A binder to this site on the DUF2087 domain-containing protein from Cyanophyceae faced a mixed chemical problem: covering exposed tryptophan, isoleucine, proline and leucine side chains while accommodating the acidic groups around them. All structures and binding effects described here were inferred by computation, and none was measured.

Target sequence: MANSKLETWENKVLKSYLDGIKIIRIPASRKKRFVVLRWLVRKFEPDLIYKESQVNEIISVHHSDFATLRRELIGYQLMERENSMYWRLPASLWKSENEIMQHRI

Starting design, an 84-residue minibinder: QFDIERLNRRELRRAIRRALRFLRRNRRRMSPEIARALIRVARRALNQQGGSEAYYRDELRFLVRQLQRNLTEEQFEAFLREIA

The predicted pose of the binder on its target:
């Protein structure tokens, strides 16, 4: 019996909201938005500290509304900031999907 | 002798506490923006009382790498001795 890999729900979300490397729109659903944001945060190196302009430049490769996405990365606790400096939170600290659905961040 | 990958949860937290102490005493050896960022990371890690061993290891690894980038070799060796 051949078992083709069923596409995960997260992969289906990415196919719906990405075109190549571009985010075609920011999802309205918090659960779907978290999927896109986790994809986006992986564009940042885990061991670097970025200035805000560097964050904006990295995001702008993928979507023109970098200010919204930058704020969303902070709000979903995928990144942290201090003044104008930004860095990824470790994946071991990222909220689960259940936590995102149950708590406002 | 110092190997982040071999430390247990208690040892990782202790190293982060020592890193925070070092950062406060030596903040003038790096840019104010970097110092504030690293202090924030160390304080957040210590405030996570129920953090996993993996979480504390990730945060200590981040701190070590940033200090290696922002200190002279002599200062970094002093840092490693302090947190060992």
């Amino acid at each position: 019996m051949a078992n083709s890999k069923l596409e995960t729900w997260e992969n289906k979300v990415l196919k719906s909201y990405l075109d190549g490397i571009k985010i075609i729109r920011i999802p309205a659903s918090r659960k779907k938005r978290f999927v896109v944001l986790r994809w986006l945060v992986r564009k940042f190196e885990p061991d670097l500290i970025y200035k805000e302009s560097q964050v904006n430049e990295i995001i702008s490769v993928h979507h023109s509304d970098f200010a919204t996405l930058r704020r969303e990365l902070i709000g979903y606790q995928l990144m942290e900031r201090e003044n104008s400096m930004y860095w990824r939170l470790p994946a071991s600290l990222w909220k689960s999907e259940n936590e995102i659905m149950q708590h406002r961040i | 002798q110092f190997d982040i990958e071999r430390l247990n949860r208690r040892e990782l937290r202790r190293a982060i506490r020592r890193a925070l102490r070092f950062l406060r005493r030596n903040r003038r050896r790096m840019s104010p923006e970097i110092a504030r960022a690293l202090i924030r990371v160390a304080r957040r890690a210590l405030n996570q009382q129920g953090g996993s061993e993996a979480y504390y290891r990730d945060e200590l690894r981040f701190l070590v790498r940033q200090l290696q980038r922002n200190l002279t070799e002599e200062q970094f060796e002093a840092f490693l001795r302090e947190i060992a």

From binder helix 2, A37 and V41 lay against target W87, while R40 and R44 reached the glutamates of a target strand. Binder helix 3 ran from target P90 and L93 to the loop bearing D47 and I49. Each mutant was made from, and compared with, the best design at that point, called the current lead.

Under D58->E + R65->A, predicted affinity for the target held roughly steady. On helix 3, the longer E58 preserved the packing against target P90 and the hydrogen bond to S92. Binder A65 gave up a salt bridge to target D47, while binder R44 gained contact with target L89. Either that bridge contributed little or the other changes offset its loss. Neither replacement was kept.

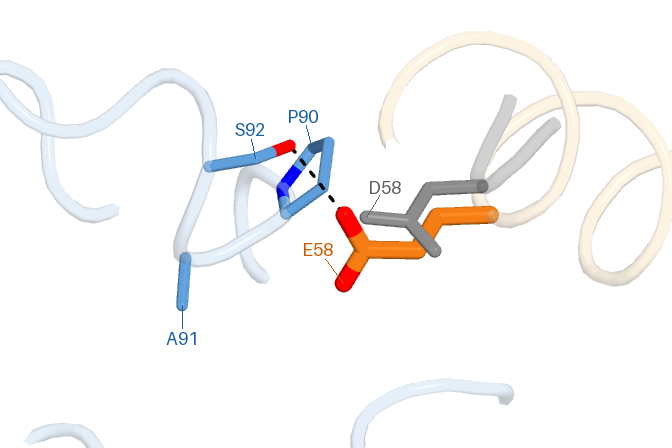
Binder D58->E near target P90, A91 and S92, with the old side chain gray, the new one orange and target residues blue. Dashes in these pictures mark polar contacts in a single prediction; the text goes by what most predictions agree on, which may be fewer bonds.

In this model, R40->Q + R44->D appeared to leave the binder far worse at binding the target. On helix 2, R40 had formed salt bridges with target E80 and E82, and R44 with E80. The mutant could not be placed reliably, plausibly because it removed both positive charges and brought a carboxylate toward an acidic strand.

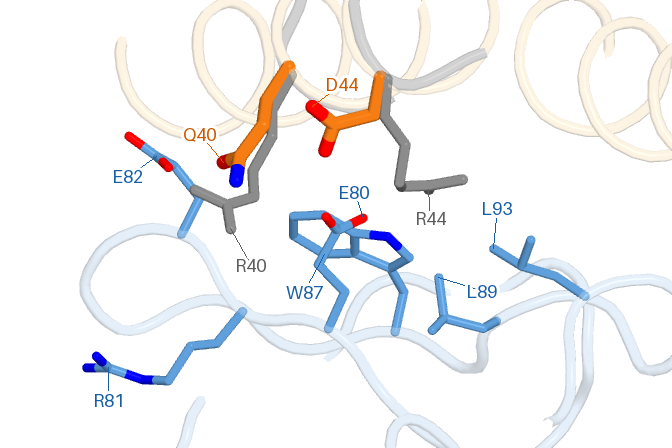
Binder R40->Q + R44->D, overlaid on the current lead's pose, with target E80, E82, W87 and L93.

The D58->T + R65->K mutant showed much poorer predicted binding. Its position on the target was uncertain. Short, branched threonine may have reached target S92 less well than aspartate, or suited helix 3 less. Lysine retained the charge that had paired with target D47, but its effect could not be separated.

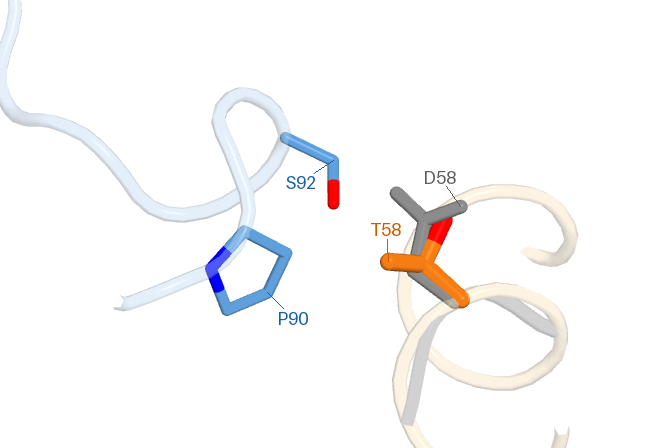
Binder D58->T, overlaid on the current lead's pose, with target P90 and S92.

Under F62->N + R65->H, computed affinity fell sharply. Binder F62, in helix 3, had rested against target D47, I49 and W87. No dependable complex emerged, but a small polar amide would probably cover that surface poorly, and mostly neutral histidine would be unlikely to reproduce the salt bridge from binder R65.

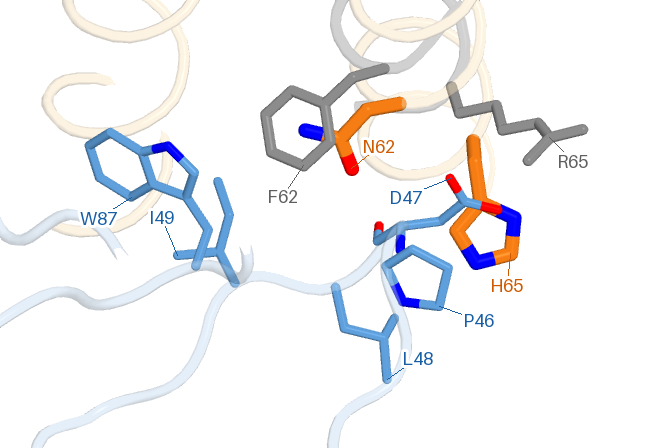
Binder F62->N + R65->H near target D47, I49 and W87.

In this model, R40->H + Y55->L seemed to make the binder neither better nor worse at binding. Binder H40 exchanged the salt bridges to target E80 and E82 for hydrogen bonds, lost the bond to the R81 backbone and still touched W87. On helix 3, L55 kept target L93 but lost P90. Hydrogen bonding thus appeared able to substitute for charge at position 40. The current lead was unchanged.

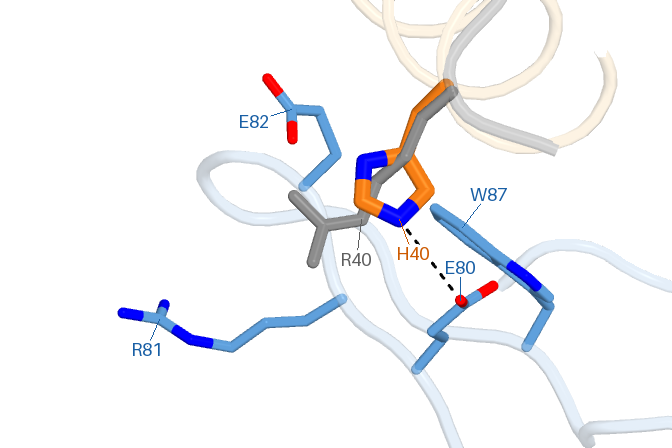
Binder R40->H near target E80, R81, E82 and W87.

The D58->E + Q66->T mutant showed far poorer modelled binding. On helix 3, Q66 had hydrogen-bonded to the backbone of target D47 and leaned on I49; the new contacts could not be assigned. Because E58 had been tolerated earlier, suspicion fell on threonine, whose short, branched side chain lacks the amide.

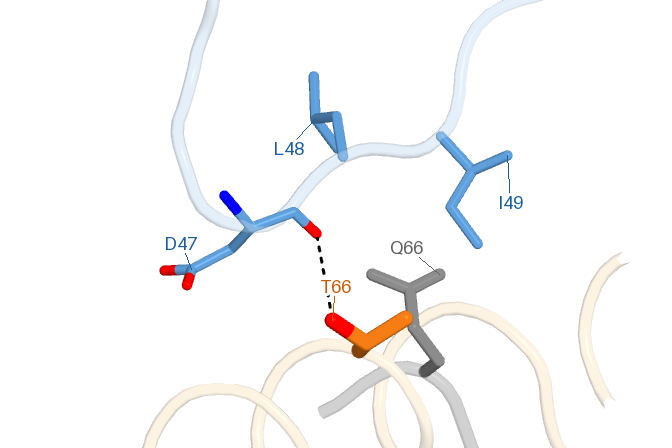
Binder Q66->T near target D47, L48 and I49.

Under D58->E + Q66->N, predicted affinity rose, and this mutant became the current lead. Binder E58 still engaged target P90 and S92, and binder N66 still met target I49 and the D47 backbone, so the contacts alone did not explain the gain. An amide shorter by one methylene may have made the same bond with less flexibility to lose, although that replacement was not tested alone. Both were carried forward.

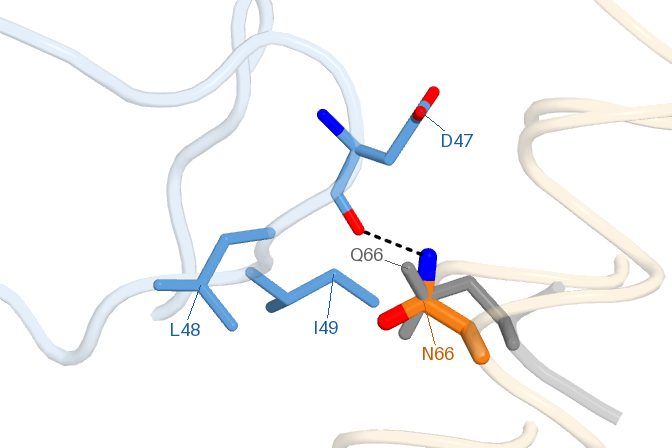
Binder Q66->N near target D47, L48 and I49.

In the model, I34->T + Y55->H appeared to leave the binder worse at binding. On helix 2, T34 lost isoleucine's contact with target I49 and only grazed M85. Binder H55 kept target L93, lost P90 and hydrogen-bonded to S92, while binder E58 gained a bond to the target A91 backbone. The added polar contacts apparently did not repay the lost nonpolar packing.

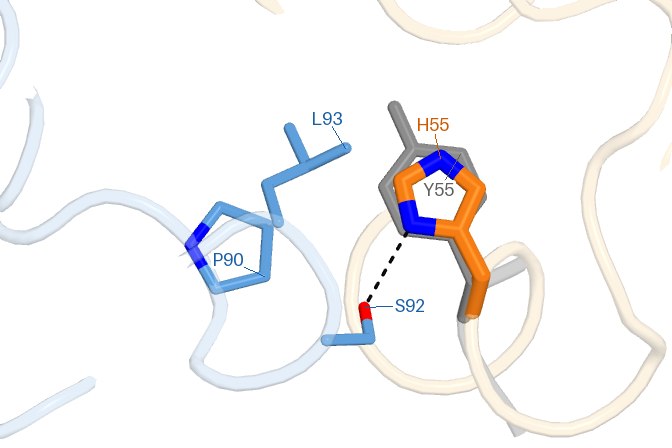
Binder Y55->H near target P90, S92 and L93.

The N66->L + R69->I mutant showed much weaker computed binding. Both original helix 3 residues had hydrogen-bonded to the backbone of target D47, while touching I49 and L48, respectively. No trustworthy arrangement was obtained. Aliphatic side chains cannot form such bonds, which suggested that this loop needed more than nonpolar cover.

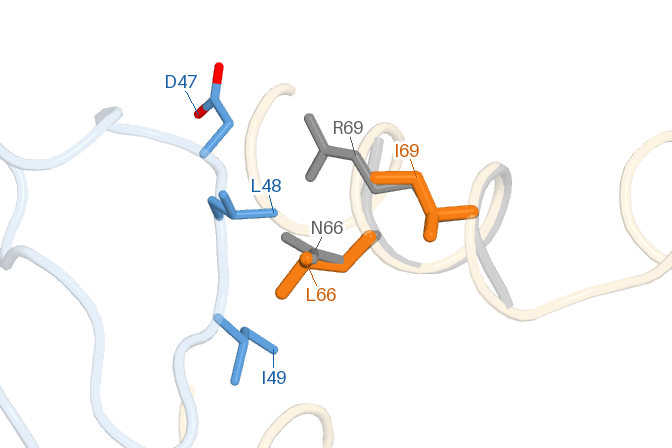
Binder N66->L + R69->I, overlaid on the current lead's pose, with target D47, L48 and I49.

Under E58->D + F62->M, expected affinity went down. Binder D58 touched target P90 without bonding to S92, and binder M62 kept target D47 and W87 but lost I49. Elsewhere, binder I34 moved from target I49 to M85, binder R65 switched its salt bridge from target D47 to E45, and binder R69 lost its backbone hydrogen bond. The rigid phenyl ring may have held this region in register, though the reversion at position 58 could also have contributed.

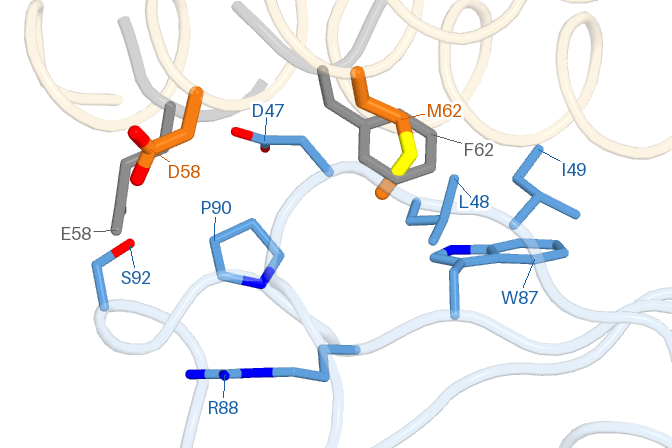
Binder E58->D + F62->M near target D47, I49, W87, P90 and S92.

As modelled, R36->N + R44->L left the binder far worse at binding. On helix 2, R36 had only brushed target E82 and N83, whereas R44 had formed a salt bridge with target E80 and lain against L93. The mutant's placement was unreliable. Loss of that bridge was a plausible cause, as was the overall drop in positive charge facing the strand.

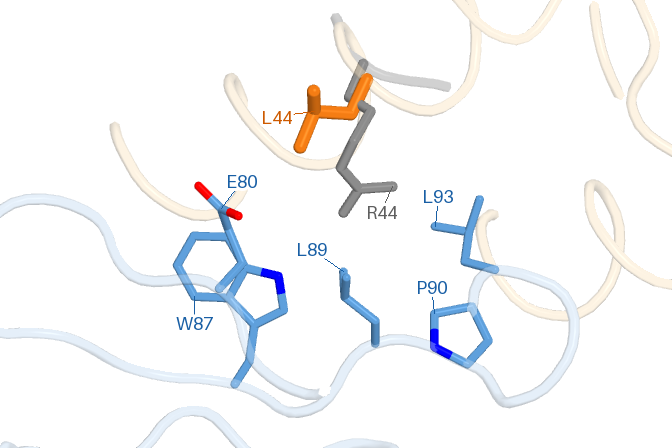
Binder R44->L near target E80, W87 and L93.

The R65->H + R69->W mutant showed far poorer predicted binding. Binder H65 still touched target D47 but formed no salt bridge. Binder W69 made no lasting contact, forfeiting the bond to the target D47 backbone and the packing against L48. Since alanine had been tolerated at position 65, the loss at 69 seemed the likelier cause.

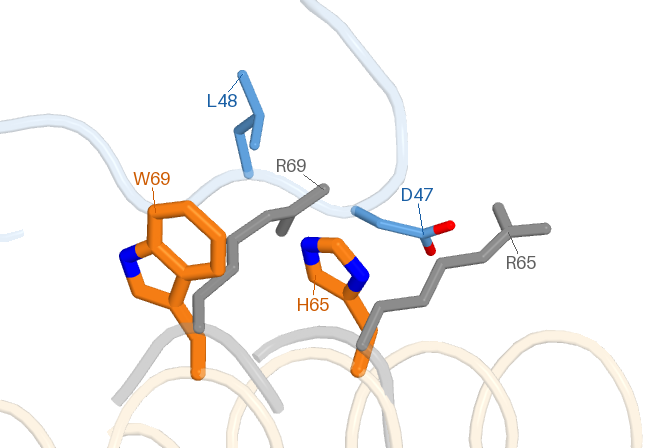
Binder R65->H + R69->W near target D47 and L48.

Under N66->W + R69->Y, computed affinity dropped steeply. The bound geometry was too uncertain to interpret. Both aromatic side chains can donate hydrogen bonds, but their bulk and rigidity may have kept them from approaching the target D47 backbone as asparagine and arginine had.

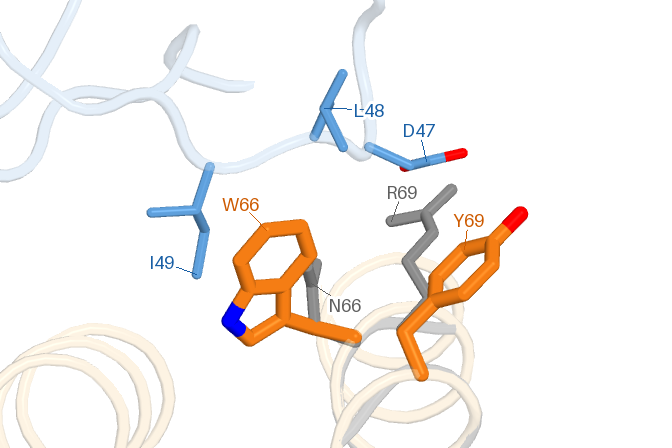
Binder N66->W + R69->Y, overlaid on the current lead's pose, with target D47, L48 and I49.

In this model, E33->I + Y55->F appeared to make the binder much worse at binding. E33, on helix 2, had contacted target M85, and binder Y55 had covered target P90 and L93. No convincing complex resulted, and the old contacts did not explain why, as both new residues could offer nonpolar packing. The earlier tolerance of leucine at 55 argued against an essential tyrosine hydroxyl.

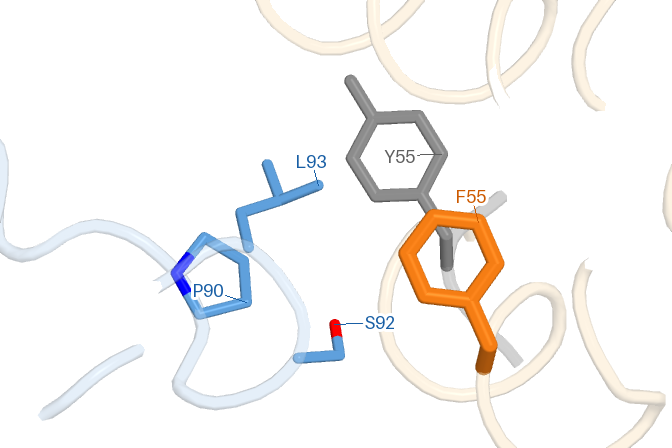
Binder Y55->F near target P90, S92 and L93.

The G51->M + A54->E mutant showed better predicted binding and became the current lead. Neither original residue had made steady contact. M51, in a binder loop, lightly touched target S92 and L93, while E54, on helix 3, stayed clear of the target. So little contact hardly explained the gain; a less flexible loop or a steadier helix may have contributed. Both replacements were carried forward.

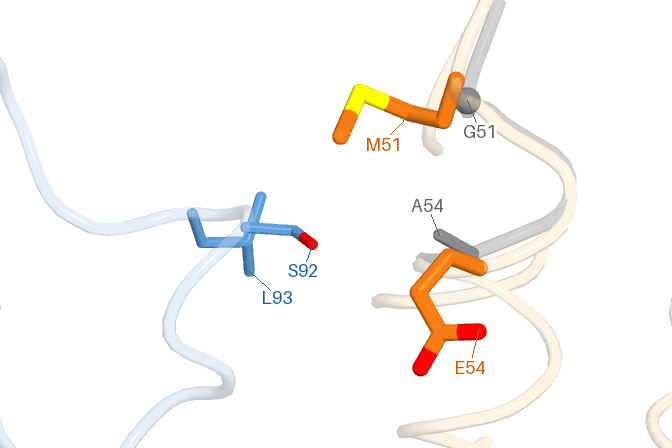
Binder G51->M + A54->E near target S92 and L93.

Under R28->H + Q48->M, modelled affinity stayed about level, and the current lead was retained. Position 28, on helix 1, remained off the interface. In the binder loop, M48 turned a glancing contact with target L93 into fuller packing. Binder E58 gained bonds to the backbone of target A91 and S92, but binder R44 lost its packing against target E80, so gains and losses may have cancelled.

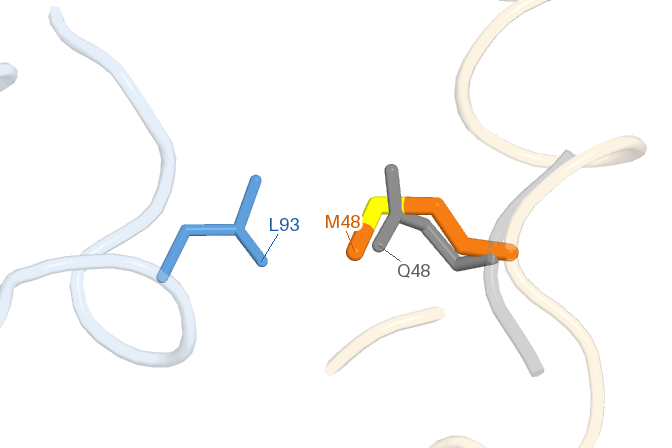
Binder Q48->M near target L93.

In the model, E11->Q + R65->A appeared to leave the binder no better or worse at binding, and neither replacement was kept. Position 11, on helix 1, had no steady target partner before or after. Binder A65 only skimmed target D47, and binder R36 lost its packing against target E82. The salt bridge from position 65 again seemed dispensable.

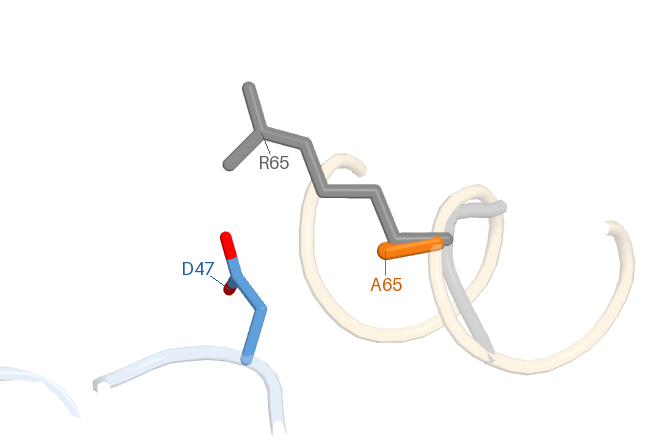
Binder R65->A near target D47.

The best design overall carried G51->M + A54->E + D58->E + Q66->N. It had a confidently modelled interface and was predicted to bind far better than the starting design.

Final sequence: QFDIERLNRRELRRAIRRALRFLRRNRRRMSPEIARALIRVARRALNQQGMSEEYYREELRFLVRNLQRNLTEEQFEAFLREIA

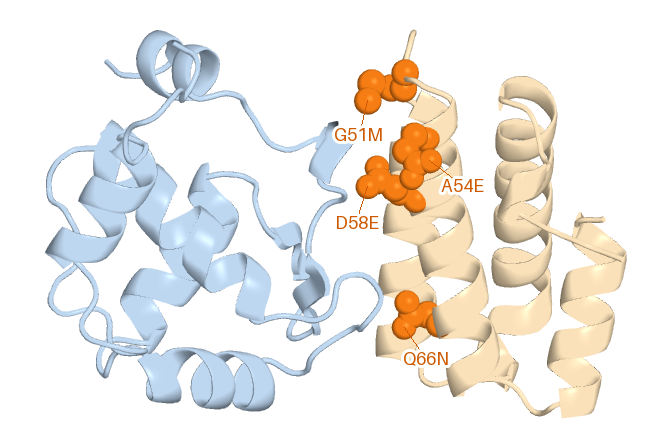
The final complex, with the target pale blue, the binder pale orange and side chains that differ from the start as orange spheres.

Because replacements came in pairs, preferences at single positions remained inferences. The predictions favored a nonpolar center, with binder I34, A37, L38, V41 and aromatic F62 covering target I49 and W87. Opposite target E80 and E82, they favored arginine at binder position 44 and arginine or histidine at 40. The target D47 backbone was best served by a compact amide at binder position 66 and arginine at 69, whereas 65 tolerated alanine. Around target P90, S92 and L93, the predictions favored tyrosine or leucine at binder position 55, glutamate at 58 and the M51 and E54 pair. They disfavored mutants that stripped positive charge from helix 2 without preserving its polar contacts, made the center polar, combined I33 with F55, or placed threonine at 58 or 66 or hydrophobic side chains at 66 and 69.